# Side-chain requirements of a minibinder for diazepam-binding inhibitor-like 5

Target, diazepam-binding inhibitor-like 5: MACAAVKQLKGPVSDQEKLVVYSFYKQATQGDCDIPAPPATDVKAKAKWEAWNENKGMSKMDAMRIYVTKVEELKKKETG

Starting minibinder, 79 residues: SSELFRAIRRMLDRMSRRNEREFERELREIHRRYEDRFEAFFDSIGEDESEEEERRMMEVLMRFLEAVLREIREILRRQ

The binder's three helices lay against a largely helical target surface, where the nonpolar Val21, Met61, Met64, Val68 and Val71 were interspersed with tyrosines and charged residues. All structures and effects on binding were computational predictions, and none was measured. Each trial mutated the template, the best design so far, which was replaced only when a variant improved on it. Mutations always refer to the binder.

## The methionine patch and its surroundings

Trial 1 combined Glu20→Leu, Phe23→Tyr, Asp48→Ser and Met58→Lys. Glu20 and Phe23 had rested on target Met61, Phe23 also on target Met64, and Met58 on target Leu74 and Lys75; Asp48 was peripheral. With these mutations, the modelled complex seemed far more loosely bound. No reliable pose emerged, leaving the cause unresolved.

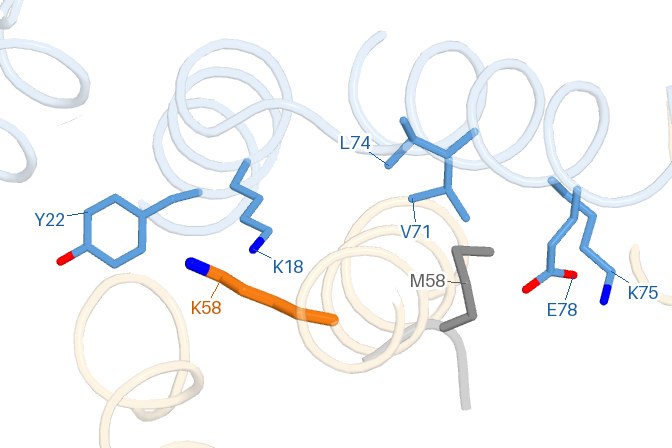
Met58→Lys overlaid on the template's pose near target Leu74 and Lys75, with the old side chain gray, the new one orange and target residues blue. Here and below, any dashes link polar atoms that lie close in one sampled model; the text counts only contacts that most of the models share.

Trial 2 made Phe38→Ala and Asp43→Asn in helix 2, where Phe38 had contacted target Tyr25 and Asp43 had formed a salt bridge with target Lys48. The variant, modelled with the target, was seemingly a weaker binder. Both partners were retained, but alanine offered less surface and asparagine only a neutral hydrogen bond, either of which could have mattered.

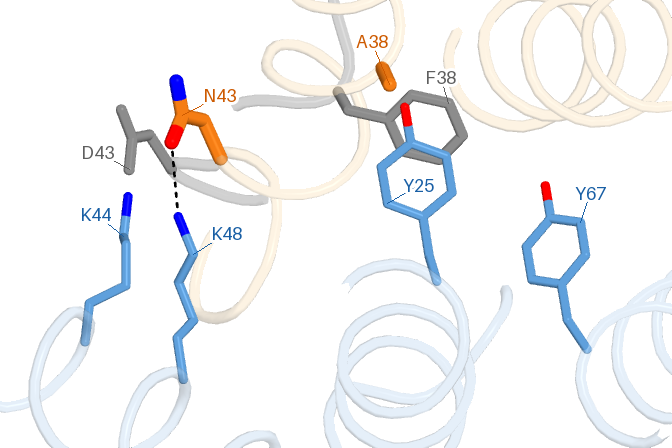
Asp43→Asn and Phe38→Ala with target Tyr25, Lys44, Lys48 and Tyr67.

Trial 3 paired Leu12→Gln with Met57→Leu. Leu12, in helix 1, had lain against target Met61, Met64 and Arg65, and Met57 against target Val13. The pair was predicted to hurt binding severely. Leu57 kept its contact, whereas Gln12 left Met64 and Arg65 and hydrogen-bonded to target Asp62. A polar amide probably suited the methionine patch poorly.

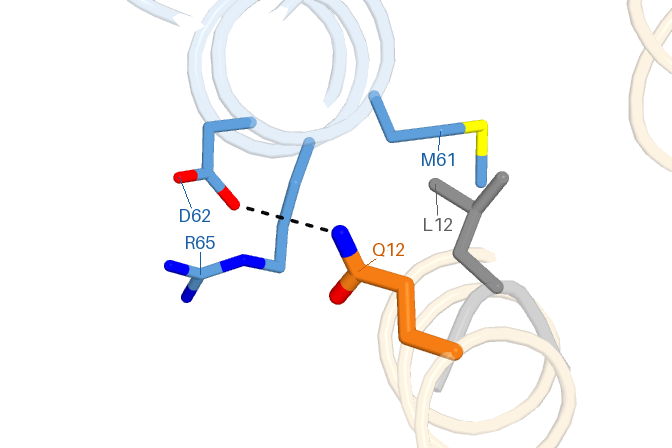
Leu12→Gln near target Met61, Asp62 and Arg65, with the old binder overlaid on the new pose.

Trial 4 introduced Ile8→Leu, Leu12→Val, Glu54→Asp and Leu61→Met. Besides Leu12's patch, these positions had grazed target Val68, touched target Pro12, and contacted target Val21, Tyr67 and Val71, respectively. The modelled complex seemed more loosely bound. Leu8 and Asp54 gained contact, but Val12 scarcely reached its patch and binder Met61 lost a backbone hydrogen bond to target Tyr67. Valine may have been too short.

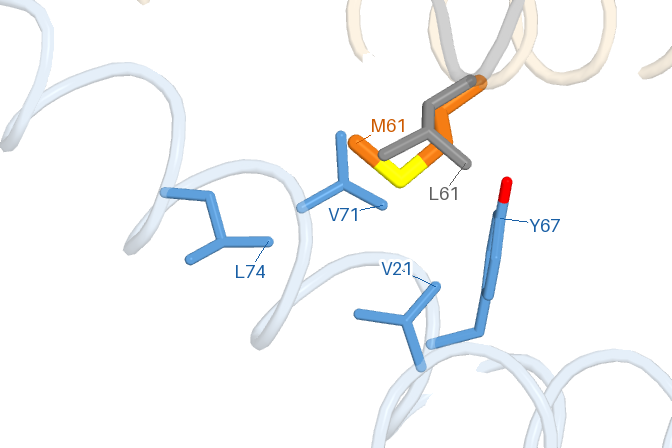
Leu61→Met with target Val21, Tyr67, Val71 and Leu74.

## Helix 1 and the hydrophobic face

Trial 5 tested Phe5→Val, His31→Val, Glu35→Asp and Glu49→His. Phe5 had covered target Val68, Val71, Glu72 and Lys75. His31 had hydrogen-bonded to target Tyr25 and Gln30, Glu35 had brushed that tyrosine, and Glu49 had paired with target Lys18. The modelled variant was seemingly a much weaker binder. Val5 no longer reached Val71 or Lys75, and the hydrogen bonds and salt bridge disappeared, so the cost may have been shared.

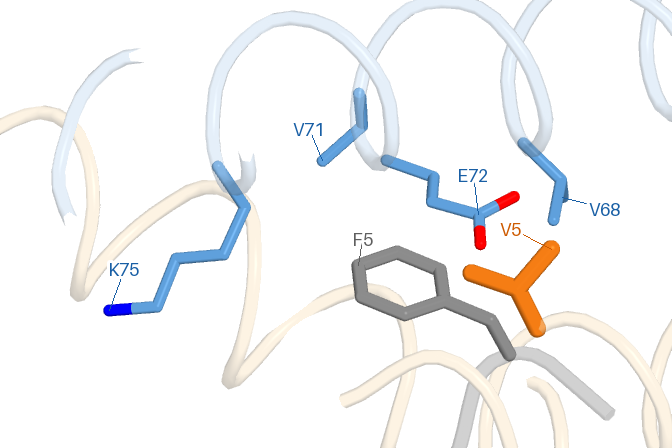
Phe5→Val with target Val68, Val71, Glu72 and Lys75.

Trial 6 made Arg9→Leu and Leu12→Met, the latter on the methionine patch. Arg9 had touched target Val68 and formed a salt bridge with target Glu72. The pair was predicted to help binding, and both mutations entered the template. Leu9 lay against target Arg65 and Val68, while Met12 retained all of leucine's packing partners. Nonpolar coverage here plausibly outweighed the lost salt bridge, although neither mutation was tested alone.

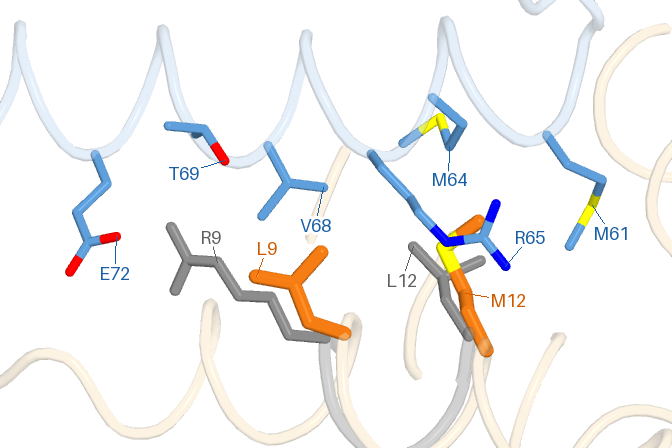
Leu12→Met and Arg9→Leu with target Met61, Met64, Arg65, Val68 and Glu72.

Trial 7 combined Ile8→Leu, Leu9→Phe, Phe23→Leu and Phe41→Tyr. Positions 8 and 9 had bordered target Val68, Phe23 both target methionines, and Phe41 target Lys18. The modelled complex seemed just as tightly bound. Phe9 lost target Arg65 and Leu23 lost target Met64, but Leu8 settled against Val68 and new salt bridges formed elsewhere, perhaps compensating.

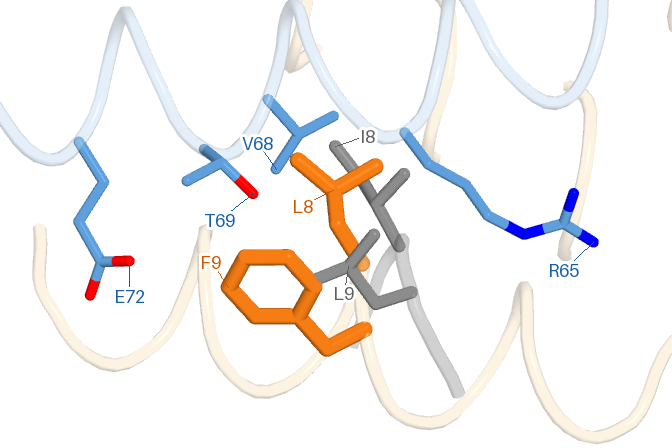
Leu9→Phe and Ile8→Leu with target Arg65, Val68, Thr69 and Glu72.

Trial 8 introduced Phe5→Ala, Asp13→Ile, Glu20→Trp and Phe38→Tyr. The original residues had engaged, respectively, the target's Val68–Glu72 stretch, Arg65, Met61 and Tyr25. The modelled variant was seemingly a weaker binder. Although Tyr38 gained a hydrogen bond to target Tyr67, Ala5 lost both target valines and Ile13 gave up the Arg65 salt bridge. These losses probably dominated.

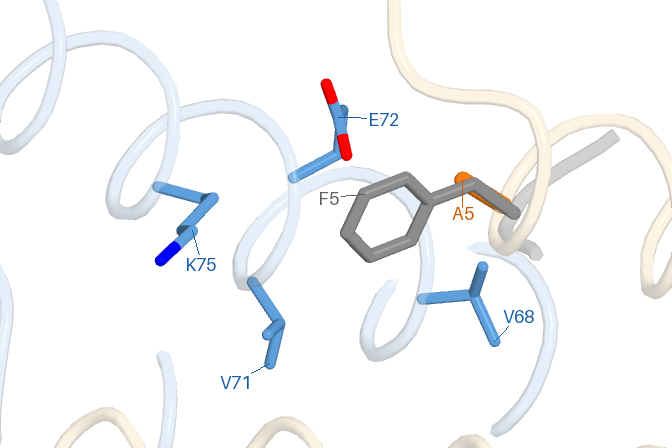
Phe5→Ala with target Val68, Val71, Glu72 and Lys75.

## The central tyrosines and the lysine rim

Trial 9 tested Leu27→Tyr, Asp43→Leu, Glu49→Gln and Leu61→Phe. Leu27 had touched target Ala28 and Met64, the acids had paired with target Lys48 and Lys18, and Leu61 had sat among target Val21, Tyr67 and Val71. The set was predicted to hurt binding severely. Tyr27 added target Thr29, but both salt bridges vanished and Phe61 lost Tyr67. Lost charge and excess bulk were both plausible causes.

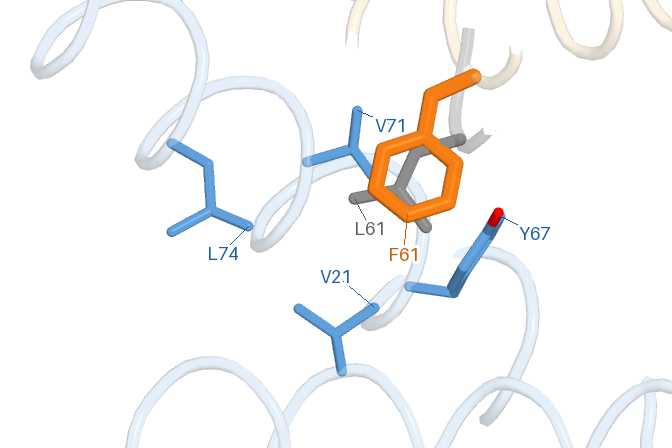
Leu61→Phe with target Val21, Tyr67, Val71 and Leu74.

Trial 10 made Ser2→Asn, His31→Asp, Glu54→Leu and Val68→Ala. Ser2 had brushed target Glu72, His31 had contacted target Tyr25 and Thr29, Glu54 target Pro12, and binder Val68 target Met64. The modelled complex seemed more tightly bound, and all four were carried forward. Asp31 hydrogen-bonded to target Tyr25 and Gln30, while binder Glu35 and Glu39 gained bonds to target Gln30 and Tyr22. The other new residues made only marginal contact, suggesting that this polar network contributed, though its effect was not isolated.

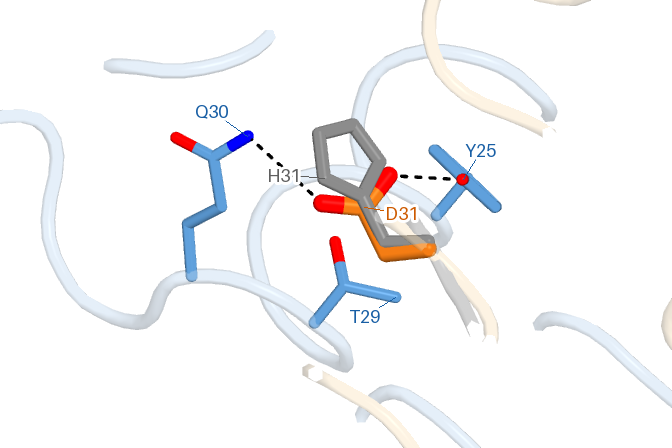
His31→Asp with target Tyr25, Thr29 and Gln30.

Trial 11 combined Arg28→Lys, Glu39→Lys, Phe42→Tyr and Met58→Tyr. Arg28 had touched target Gln30; Glu39 target Tyr22, Lys26 and Lys48; Phe42 target Lys18, Val21, Tyr22 and Lys48; and Met58 target Leu74, Lys75 and Glu78. The modelled variant was seemingly no different as a binder. Lys39 disengaged, but Tyr42 shifted toward target Tyr25 and Lys26, and Tyr58 hydrogen-bonded to the backbone of target Leu74. The tyrosines may have offset the lost salt bridges.

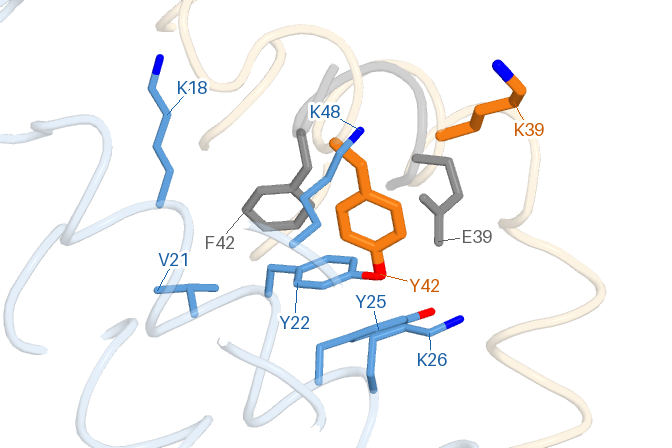
Phe42→Tyr and Glu39→Lys with target Tyr22, Tyr25, Lys26 and Lys48.

Trial 12 introduced Arg6→Thr, Glu20→Lys, Leu54→Val and Leu61→Tyr. Arg6 had paired with target Glu72, Glu20 had touched target Met61, Leu54 was marginal, and Leu61 had occupied the site beside target Tyr67. The set was predicted to hurt binding greatly. Thr6 lost the salt bridge, Lys20 lay near the like-charged target Arg65, and Tyr61 only grazed target Val21. Like phenylalanine, tyrosine may have been too large there.

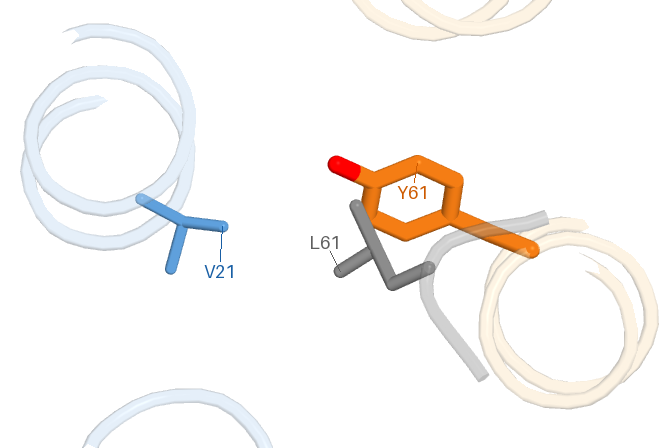
Leu61→Tyr near target Val21, with the old binder overlaid on the new pose.

## The loop and the flanking helices

Trial 13 made Asp48→Arg, at a loop position without a stable partner, and Arg55→Phe, which had only skimmed target Glu78. The modelled complex seemed just as tightly bound. Neither replacement gained contact, which probably explained the tolerance of such different chemistry.

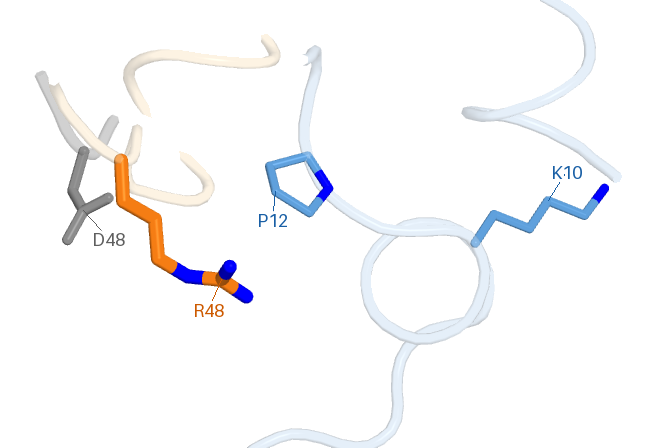
Asp48→Arg with target Lys10 and Pro12.

Trial 14 paired Phe23→Ser with Phe38→His, whose rings had covered target Met61 and Met64, and target Tyr25 and Tyr67, respectively. The modelled variant was seemingly a much weaker binder. Ser23 lost Met64, His38 traded packing on Tyr67 for a hydrogen bond, and the bonds to target Gln30 and Tyr22 disappeared. Removing hydrophobic bulk at both sites may have unsettled helix 2.

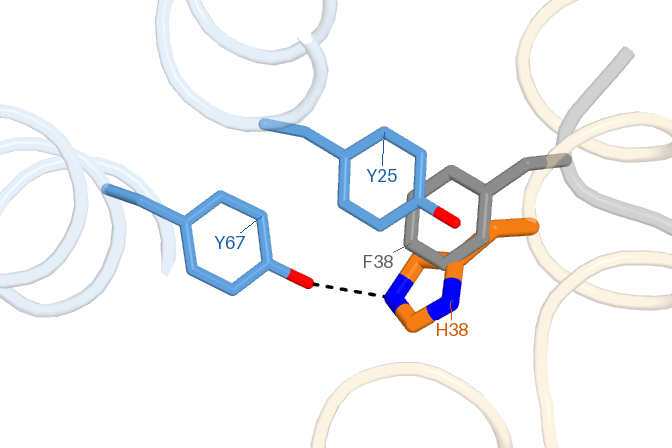
Phe38→His with target Tyr25 and Tyr67.

Trial 15 tested Arg28→Ala and Leu54→Asp. Arg28 had leaned on target Gln30, and Leu54 had brushed target Val13 and Lys18. The pair was predicted neither to help nor to hurt binding. Ala28 made little contact, and Asp54 hydrogen-bonded to the backbone of target Val13 while binder Glu49 lost its salt bridge, possibly an even exchange.

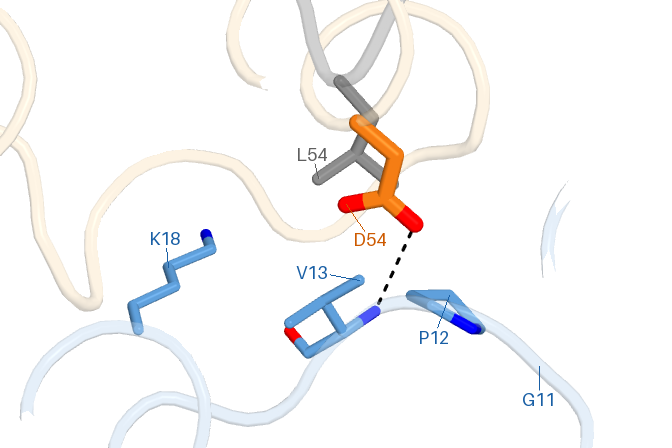
Leu54→Asp with target Pro12, Val13 and Lys18.

Trial 16 combined Met12→Gln, Glu39→Trp, Asp48→Gln and Leu61→Ile. Met12 had covered the methionine patch, Glu39 had bridged target Lys26 and Lys48, Asp48 was free, and Leu61 had adjoined target Tyr67. The modelled complex seemed far more loosely bound. Without a dependable pose no contacts could be assigned, although Gln12 had also accompanied the large loss in trial 3.

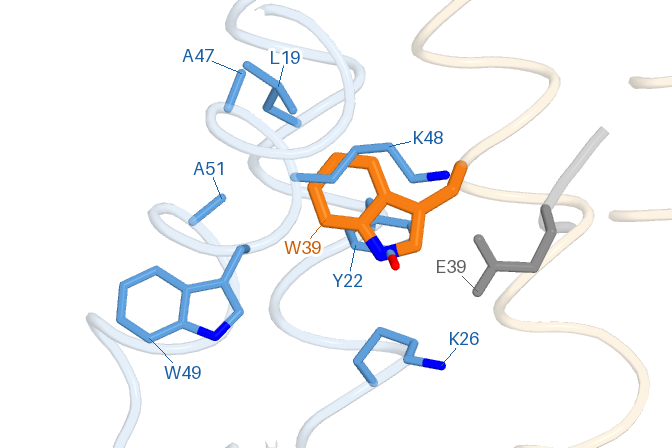
Glu39→Trp overlaid on the template's pose near target Tyr22, Lys26 and Lys48.

Trial 17 introduced Glu39→Asp, Phe42→Met, Gly46→Arg and Glu49→Lys. Glu39 and Phe42 had flanked target Tyr22, Gly46 had made a backbone hydrogen bond to target Asp15, and Glu49 had paired with target Lys18. The modelled variant was seemingly a much weaker binder. The pose shifted, Asp39 kept only target Lys48, Met42 only Lys18, and both loop residues disengaged. Added positive charge beside the target's lysines probably compounded the lost packing.

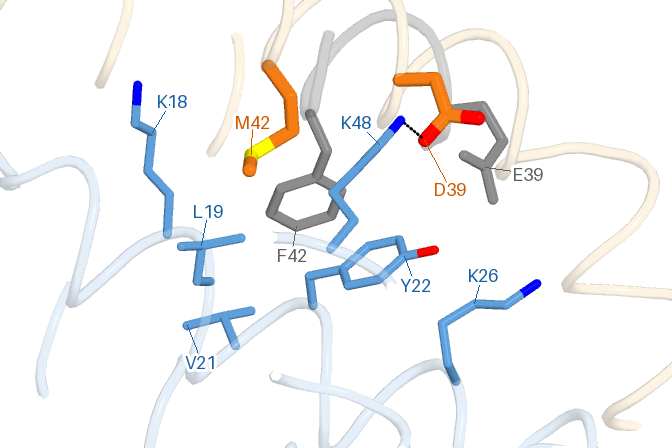
Phe42→Met and Glu39→Asp with target Lys18, Tyr22, Lys26 and Lys48.

Trial 18 made Phe38→Tyr and Leu61→Asn. Both original residues had touched target Tyr67, Phe38 also target Tyr25, and Leu61 target Val21 and Val71. The pair was predicted to leave binding about unchanged. Tyr38 lay against target Tyr22 and Tyr25, while Asn61 lost Val21 but kept Val71 and hydrogen-bonded to Tyr67. Size and shape may therefore have mattered more than hydrophobicity at binder position 61.

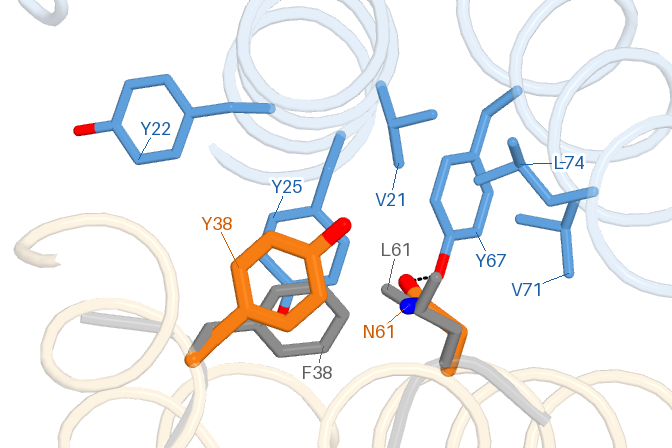
Leu61→Asn and Phe38→Tyr with target Val21, Tyr22, Tyr25, Tyr67 and Val71.

## The interface as a whole

The best design came from trial 10 and carried Ser2→Asn, Arg9→Leu, Leu12→Met, His31→Asp, Glu54→Leu and Val68→Ala. It was predicted to bind better than the starting design, with a confidently modelled interface.

Final sequence: SNELFRAILRMMDRMSRRNEREFERELREIDRRYEDRFEAFFDSIGEDESEEELRRMMEVLMRFLEAALREIREILRRQ

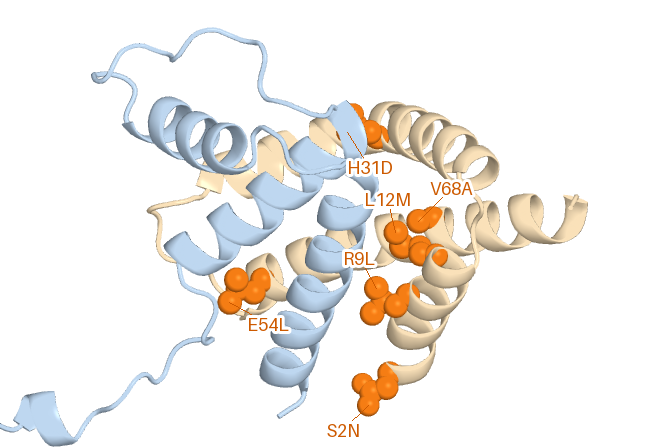
The final complex, with the target pale blue, the binder pale orange and side chains differing from the start as orange spheres.

Because mutations came in groups, individual preferences remained inferences. The predictions favored hydrophobic coverage of the target's methionines and valines: phenylalanine at binder position 5, leucine at 9, methionine at 12, and phenylalanine or leucine at 23. Near the target's tyrosines they favored phenylalanine or tyrosine at 38 and 42, aspartate at 31, and leucine or the similarly shaped asparagine at 61. Binder Phe64 and Leu65 also lay in this core but were never varied.

At the rim, the predictions favored retaining binder Asp43 and Glu49 opposite the target's lysines, although individual salt bridges could be lost without a net cost. Positions 28, 48, 54 and 55 appeared permissive. The predictions argued against small residues at 5, glutamine or valine at 12, serine at 23, aromatic rings at 61, and positive charge at 20, 46 or 49.